# Tuning an antibody against a polyhydroxyalkanoic acid system protein

The target is a small polyhydroxyalkanoic acid system protein from Anaeromyxobacter. Its site spans several strands, the amino terminus and a hydrophobic loop leading into a helix.

Target sequence: MPQITRKYPGKSAGEIYTKVDEVMERIAQKLSLDYQKDGGSKTGKVSKMGVSGAYSVRDEEVVVDLKFPMLIPGSMRQKVQEDIEKKLDGLFP

Starting antibody Fv: VH: EVQLVQSGAEVKKPGESLKISCKGSGYTFSKNAIGWVRQMPGKGLEWMGYINPPFSSIRYSEKFKVQVTISADKSISTAYLQWSSLKASDTAMYYCARYLIGPSNSVFFDVWGQGTLVTVSS VL: DIVMTQTPLSLSVTPGQPASISCRSSQSYSTPPFPDYAHWYLQKPGQSPQLLIYETSNRFSGVPDRFSGSGSGTDFTLKISRVEAEDVGVYYCMQTDEETLTFGQGTKVEIK

Folding the sequences together gives this model.
Amino acid sequence: MPQITRKYPGKSAGEIYTKVDEVMERIAQKLSLDYQKDGGSKTGKVSKMGVSGAYSVRDEEVVVDLKFPMLIPGSMRQKVQEDIEKKLDGLFP
Amino acid sequence: EVQLVQSGAEVKKPGESLKISCKGSGYTFSKNAIGWVRQMPGKGLEWMGYINPPFSSIRYSEKFKVQVTISADKSISTAYLQWSSLKASDTAMYYCARYLIGPSNSVFFDVWGQGTLVTVSS
Amino acid sequence: DIVMTQTPLSLSVTPGQPASISCRSSQSYSTPPFPDYAHWYLQKPGQSPQLLIYETSNRFSGVPDRFSGSGSGTDFTLKISRVEAEDVGVYYCMQTDEETLTFGQGTKVEIK
């Protein structure tokens, strides 16, 4: 079960969550995804085509957990993880 | 109606090759994975592996990885399971089954073939 | 390796009486925050398996409402509220992770 962690020195949980939520709201609207979030715990969940993602935010850090169904090949799993890493690396200019 | 129709029963000798088939109808064959399941006489169900046309991918359970070959011909909506050299221990019922991804993103078999009995004896 | 254990392995039931079958895995197939699911199949004598319950509690199309499923984590249960003669066969639970698909060893249900 892949887990992606990124650190953002000097950023509060609120700042990180706001940015993650903005990205997720835009993506979910464009792709009609099932996106569920909780501002109090600073977590969110999304799923598409059998792939499930969940994020949790705290001060200076976001953790993304992924669940791939057995039918998703390793090359596609790697591409999804790389795309998520790219979005997280670009979260703050 | 979604159906998976398997080739008929086989009686073989040790060392012979065999290729059994599973033909899908009533759905777009290339949209779903097909799994193979073995049931030895009087025993339970054992997952063998699958072919997944959407990603052109094949996966084997570790137990069966070197014993069988899974393939498909999308042009005739047919999946195959084959042995290059049968053994008496290959005597079993073999099922194909279609994978479905459920609303909670889990995978399971929704439609099964009727089974192909393979008997390998001297 | 994760081992799935069904209990009982055999069950003899008077018609009209309830039956309950347990499926327990040695460890979770999923990792938090993602839940575990189990699926249930019935193989009637001389037939191929058929789906009864998917994703723990959902009855598949055409399955009578006397069948119900429940559970979470490592513990799942299939219940038959009133066993009928047509319910005879072997019941299998099934789970998957990202790499493997595992059946329980089966529970044979008979009428006495």
């Amino acid at each position: 079960m892949p887990q992606i962690t990124r650190k953002y020195p000097g950023k509060s949980a609120g700042e990180i969550y706001t940015k993650v939520d903005e990205v997720m709201e835009r993506i979910a609207q464009k792709l009609s995804l099932d996106y569920q979030k909780d501002g109090g715990s600073k977590t969110g969940k999304v799923s598409k085509m059998g792939v499930s993602g969940a994020y949790s935010v705290r001060d200076e850090e976001v953790v993304v957990d992924l669940k791939f169904p057995m039918l998703i090949p390793g090359s596609m799993r790697q591409k999804v993880q790389e795309d998520i890493e790219k979005k997280l690396d670009g979260l703050f200019p | 109606e979604v159906q998976l129709v398997q080739s008929g029963a086989e009686v073989k000798k040790p060392g012979e090759s065999l290729k059994i088939s599973c033909k899908g109808s009533g759905y777009t064959f290339s949209k779903n994975a097909i799994g193979w399941v073995r049931q030895m006489p009087g025993k339970g169900l054992e997952w063998m592996g699958y072919i997944n046309p959407p990603f052109s991918s094949i996966r084997y359970s570790e137990k069966f990885k070197v014993q069988v070959t899974i393939s498909a011909d999308k042009s005739i909506s047919t999946a195959y399971l084959q042995w290059s050299s049968l053994k008496a221990s290959d005597t079993a019922m073999y099922y194909c089954a279609r994978y479905l991804i459920g609303p909670s993103n889990s995978v399971f078999f929704d439609v099964w073939g009727q089974g192909t009995l393979v008997t390998v004896s001297s | 390796d994760i081992v799935m254990t069904q209990t009982p392995l055999s069950l003899s039931v008077t018609p009209g009486q309830p039956a309950s079958i347990s499926c327990r895995s040695s460890q979770s197939y999923s990792t938090p925050p993602f839940p575990d699911y189990a699926h249930w199949y019935l193989q009637k004598p001389g037939q191929s398996p058929q789906l009864l319950i998917y994703e723990t509690s959902n009855r598949f199309s055409g399955v009578p409402d006397r069948f119900s499923g429940s559970g979470s984590g490592t513990d799942f249960t299939l219940k038959i509220s009133r066993v009928e003669a047509e319910d005879v066969g072997v019941y299998y639970c099934m789970q998957t992770d990202e790499e493997t698909l595992t059946f329980g060893q089966g529970t044979k249900v008979e009428i006495k």

Antibody residues carry H: or L: for the heavy or light chain, numbered sequentially along each, while target residues have no prefix. All structures and binding changes here are computed predictions, not laboratory measurements. Each trial modifies the best design so far, called the reference.

## Trial 1: H:I101D + L:D97F

With H:I101D + L:D97F, predicted affinity falls sharply. In the reference, H:I101 in CDR-H3 rests against L71, while L:D97 in CDR-L3 only grazes M70. Putting a charge beside leucine may be costly, but the variant has no reliable structure to confirm this.

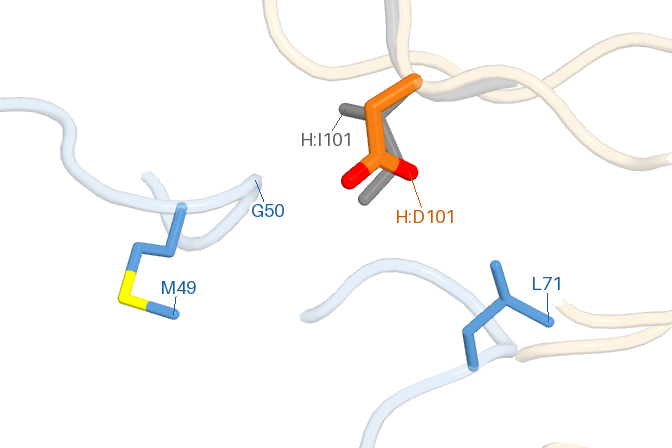
H:I101D overlaid on the reference pose near M49, G50 and L71, with the old side chain gray, the new one orange and target residues blue. These views use one predicted model apiece and draw its polar contacts as dashes; only those that persist from model to model count as bonds in the text.

## Trial 2: H:A33R + L:F34Q + L:L101E

Computed binding goes down steeply for H:A33R + L:F34Q + L:L101E, leaving the binding mode uncertain. Originally, H:A33 touches L71, L:L101 touches M70, and L:F34 lies across the strands at S52–A54 and D65–K67. Polar and charged replacements probably suit these packing roles poorly.

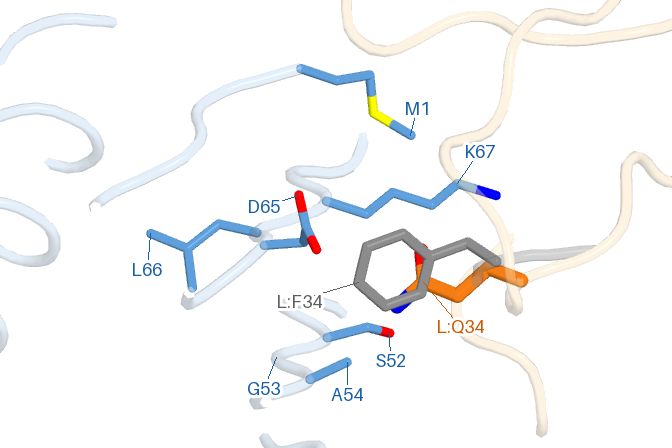
L:F34Q overlaid on the reference pose beside S52–A54 and D65–K67.

## Trial 3: H:V107M

Predicted affinity falls with H:V107M in CDR-H3. Methionine keeps valine's contacts with M70 and L71 and also reaches P69, but H:Y99 loses touch with M70. The longer side chain may disturb its neighbors' fit.

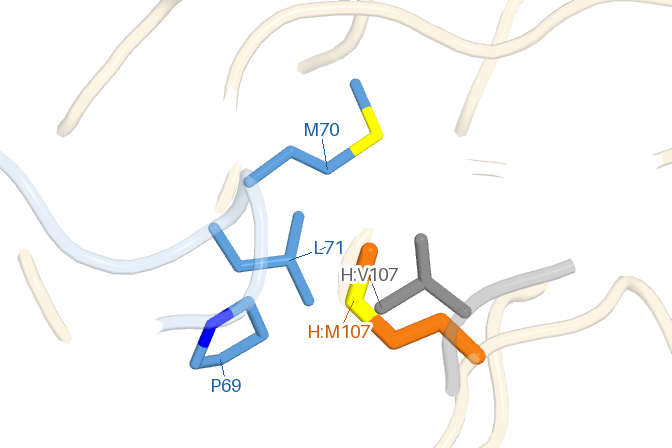
H:V107M with P69, M70 and L71.

## Trial 4: H:A33V + L:S30T

The pair H:A33V + L:S30T sends computed binding down. H:V33 still meets L71, and L:T30 presses against M1 and K67, which serine only brushed. H:Y99 again loses M70, hinting that added bulk shifts the packing, though either replacement could be responsible.

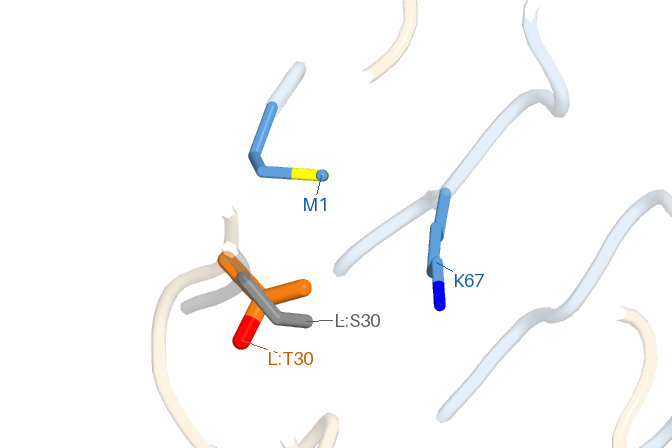
L:S30T with M1 and K67.

## Trial 5: H:N105I

H:N105I lowers predicted affinity. This CDR-H3 asparagine hydrogen-bonds to S52 and the G50 backbone. Isoleucine sits against G50 and P69, but its side chain cannot form those bonds, which likely explains the decline.

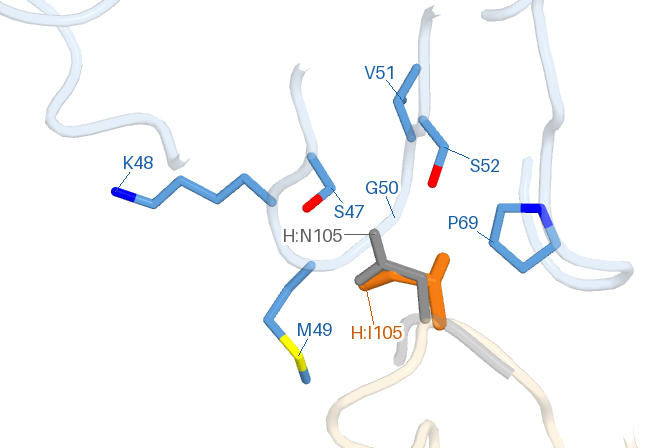
H:N105I beside S47–S52 and P69.

## Trial 6: L:T31R + L:E98D

Predicted affinity rises with L:T31R + L:E98D, and this design becomes the reference. In CDR-L1, threonine simply touched M1. Arginine keeps that contact, hydrogen-bonds to the M1 backbone and forms a salt bridge with D65. Nearby, L:S30 gains a hydrogen bond to K67.

In CDR-L3, the shorter L:D98 gives up M1 and F68 but retains the salt bridge and backbone hydrogen bond to R77. L:E99 loses its own bridge to R77, and L:P33 leaves D65. The arginine's gains plausibly outweigh these losses, although neither replacement is tested alone.

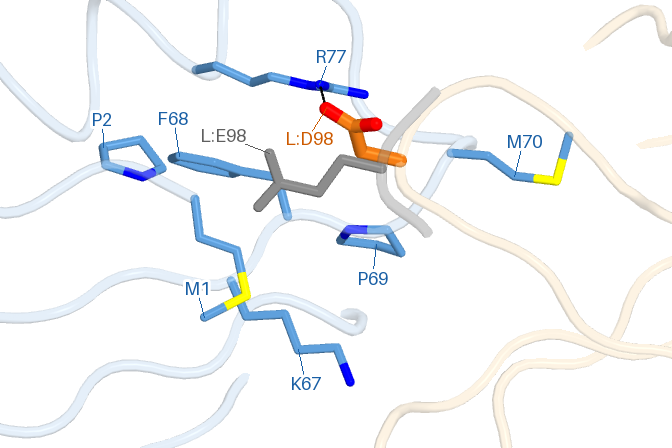
L:E98D with M1, F68, M70 and R77.

## Trial 7: H:I101L + L:D98N

Computed binding goes down after H:I101L + L:D98N. Leucine settles against G50, which isoleucine only skims in the current reference. L:N98 keeps the backbone hydrogen bond to R77 but, being neutral, loses the salt bridge. That missing charge is the likelier cause.

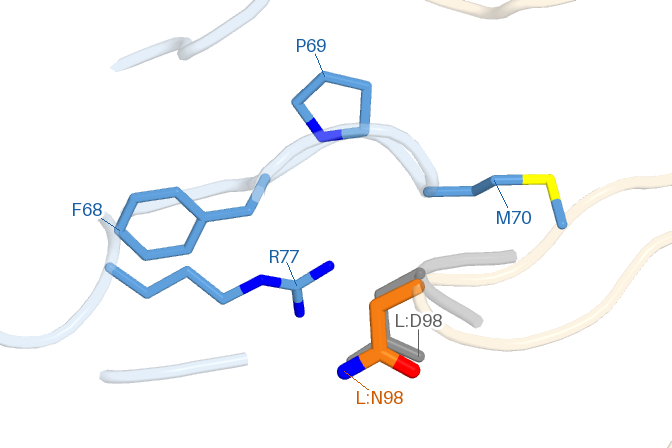
L:D98N with F68–M70 and R77.

## Trial 8: H:F55S + L:R31L + L:T96H

H:F55S + L:R31L + L:T96H brings a large fall in predicted affinity, with no dependable model of the complex. Serine removes the CDR-H2 ring covering I72, P73 and M76, leucine cannot pair with D65, and histidine adds bulk beside M70. Any of these could contribute.

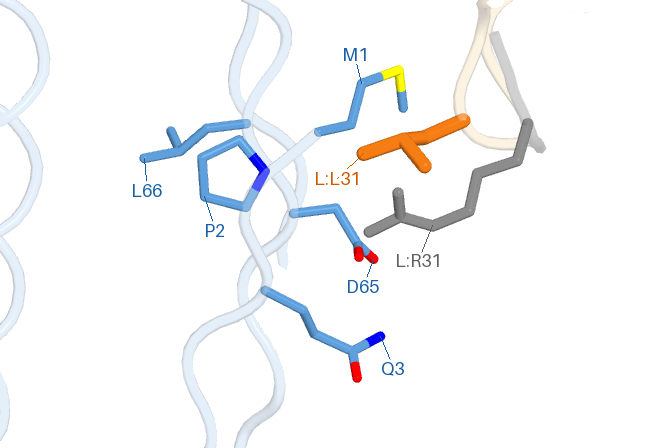
L:R31L overlaid on the reference pose near M1–Q3, D65 and L66.

## Trial 9: L:E99S

Computed binding holds about steady with L:E99S, so the reference stays. Both side chains make only glancing contact with M70. The glutamate's bridge to R77 is already gone in this reference, so its charge appears dispensable.

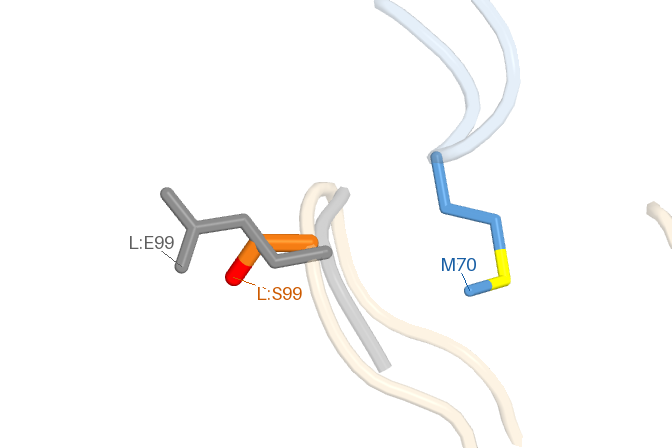
L:E99S beside M70.

## Trial 10: H:N105L + L:Y29E + L:L101I

Predicted affinity falls a long way with H:N105L + L:Y29E + L:L101I, and the antibody's placement becomes uncertain. Leucine cannot reproduce asparagine's hydrogen bonds, here to S47 and the G50 backbone. The other replacements remove a ring from M1 and change the branching beside M70, so the cost may be shared.

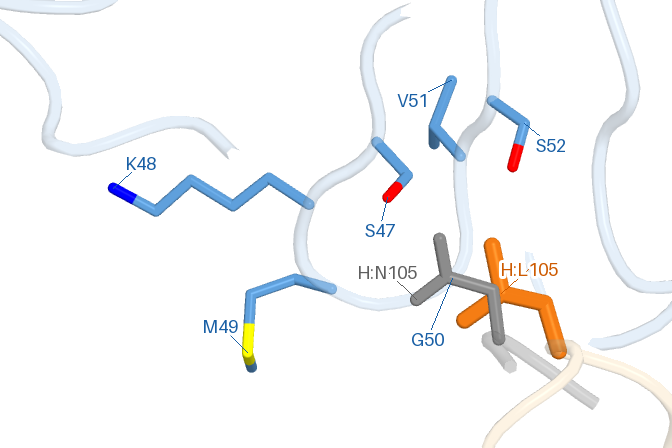
H:N105L beside S47–S52.

## Trial 11: H:Y99W + L:R31V + L:T100W

For H:Y99W + L:R31V + L:T100W, computed binding goes far down. Valine cannot maintain the D65 salt bridge. Tryptophans might also crowd the loop, where H:Y99 contacts M70 and L71 and L:T100 brushes M70, but no trustworthy structure emerges to show this.

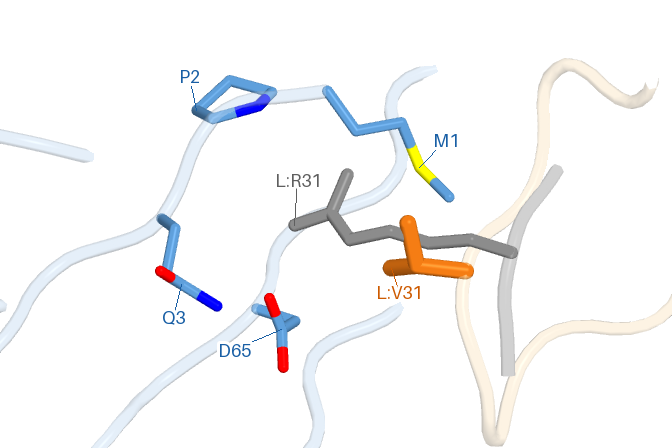
L:R31V with M1–Q3 and D65.

## Trial 12: H:F55Y + H:Y99F + L:P35N

H:F55Y + H:Y99F + L:P35N raises predicted affinity, and all three carry forward. H:Y55 still covers I72, P73 and M76, H:F99 still meets M70 and L71, and L:N35 keeps the backbone hydrogen bond to K67. Elsewhere, L:F34 loses L66. Both aromatic replacements preserve the packing, but the contacts do not explain the gain.

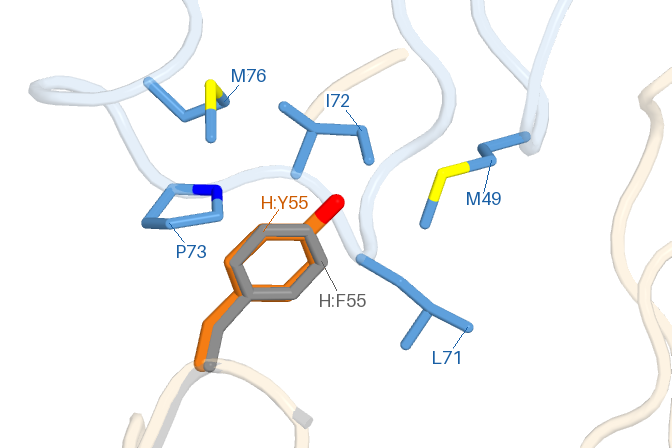
H:F55Y with I72, P73 and M76.

## Trial 13: L:L101F

L:L101F alone drives computed binding sharply down, and no convincing bound arrangement is found. This CDR-L3 leucine lies against M70. A larger, rigid ring probably does not fit there, despite being hydrophobic too.

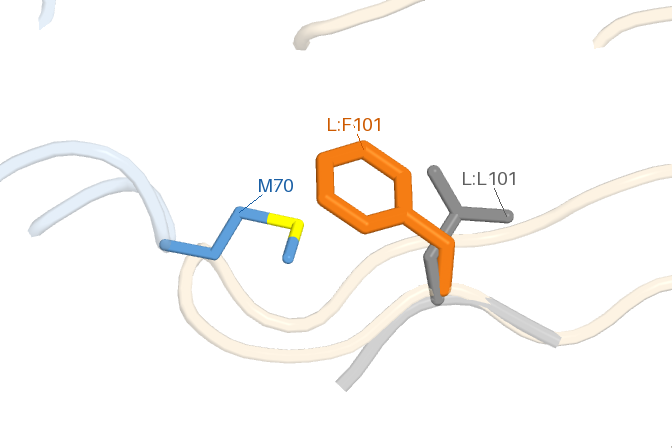
L:L101F overlaid on the reference pose beside M70.

## Trial 14: H:N105I + L:R31S + L:N35E

Predicted affinity falls heavily with H:N105I + L:R31S + L:N35E. Isoleucine touches S47, G50, V51 and P69 but forfeits the hydrogen bond to S52. Serine loses the D65 salt bridge and scarcely reaches M1, while L:E35 retains the backbone bond to K67. Extra packing apparently cannot make up for the lost polar interactions.

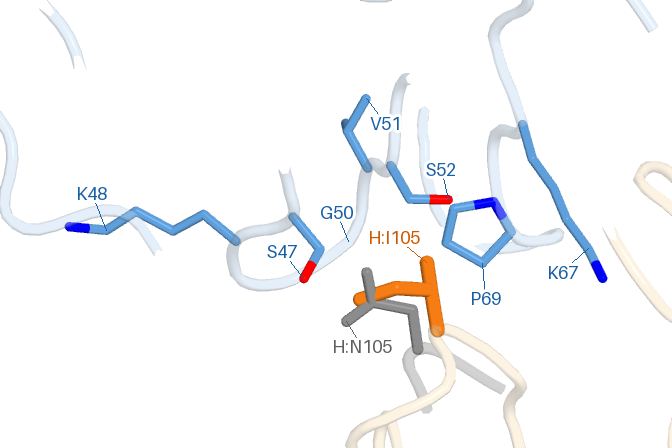
H:N105I with S47, G50–S52 and P69.

## Trial 15: H:Y50L + H:R59T + L:F34S

Under H:Y50L + H:R59T + L:F34S, computed binding goes down greatly, and the new contacts cannot be assigned reliably. Threonine removes a positive charge near R77, which could ease repulsion. However, the other replacements take aromatic rings away from the M70–L71 loop and the strand surface, which may cost much more.

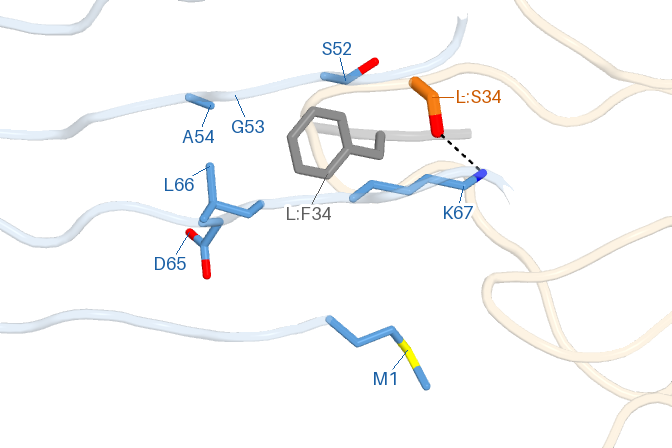
L:F34S with M1, S52–A54 and D65–K67.

## Trial 16: H:Y50M

Computed binding goes up with H:Y50M in CDR-H2, making it the new reference. Methionine keeps tyrosine's packing against M70 and L71 but drops its hydrogen bond to the M70 backbone. H:R59 now bonds to that backbone instead, and H:S57 reaches P73, although H:A33 loses L71. A flexible side chain may let the neighbors settle more closely around the loop.

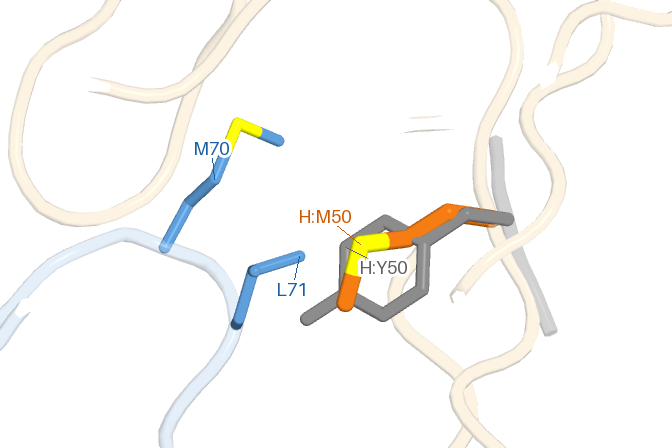
H:Y50M with M70 and L71.

## The resulting design

The best design carries H:Y50M + H:F55Y + H:Y99F + L:T31R + L:P35N + L:E98D, and its predicted affinity is far above that of the start.

Final sequence: VH: EVQLVQSGAEVKKPGESLKISCKGSGYTFSKNAIGWVRQMPGKGLEWMGMINPPYSSIRYSEKFKVQVTISADKSISTAYLQWSSLKASDTAMYYCARFLIGPSNSVFFDVWGQGTLVTVSS VL: DIVMTQTPLSLSVTPGQPASISCRSSQSYSRPPFNDYAHWYLQKPGQSPQLLIYETSNRFSGVPDRFSGSGSGTDFTLKISRVEAEDVGVYYCMQTDDETLTFGQGTKVEIK

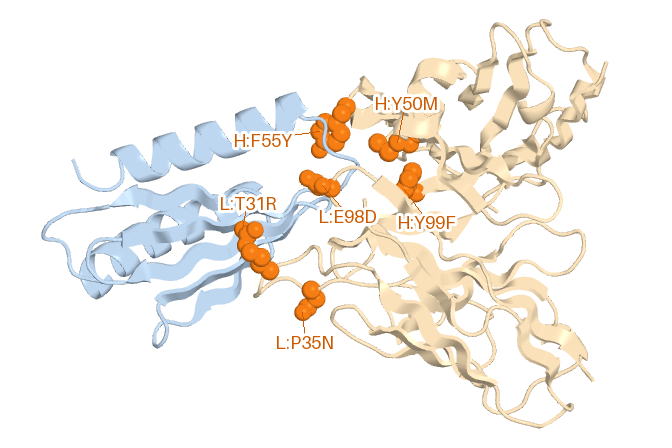
The final complex, with the target pale blue, the antibody pale orange and side chains that differ from the start as orange spheres.

## What this target wants

The predictions favor a snug hydrophobic pocket for M70 and L71, lined by H:W47, H:M50, H:F99, H:I101, H:V107 and L:L101. Aromatic rings flank it, with H:Y55 over I72, P73 and M76, and L:F34 across the strands.

Around this core, they favor specific polar partners: arginine at L:31 for D65, an acid at L:98 for R77, and asparagine at H:105 for G50 and S52. L:99 tolerates losing its charge. The predictions argue against extra bulk at L:101 or H:107 and against a hydrophobic side chain at H:105. Less directly, through combined replacements, they also discourage putting charges in the pocket, removing the flanking rings or breaking the salt bridges.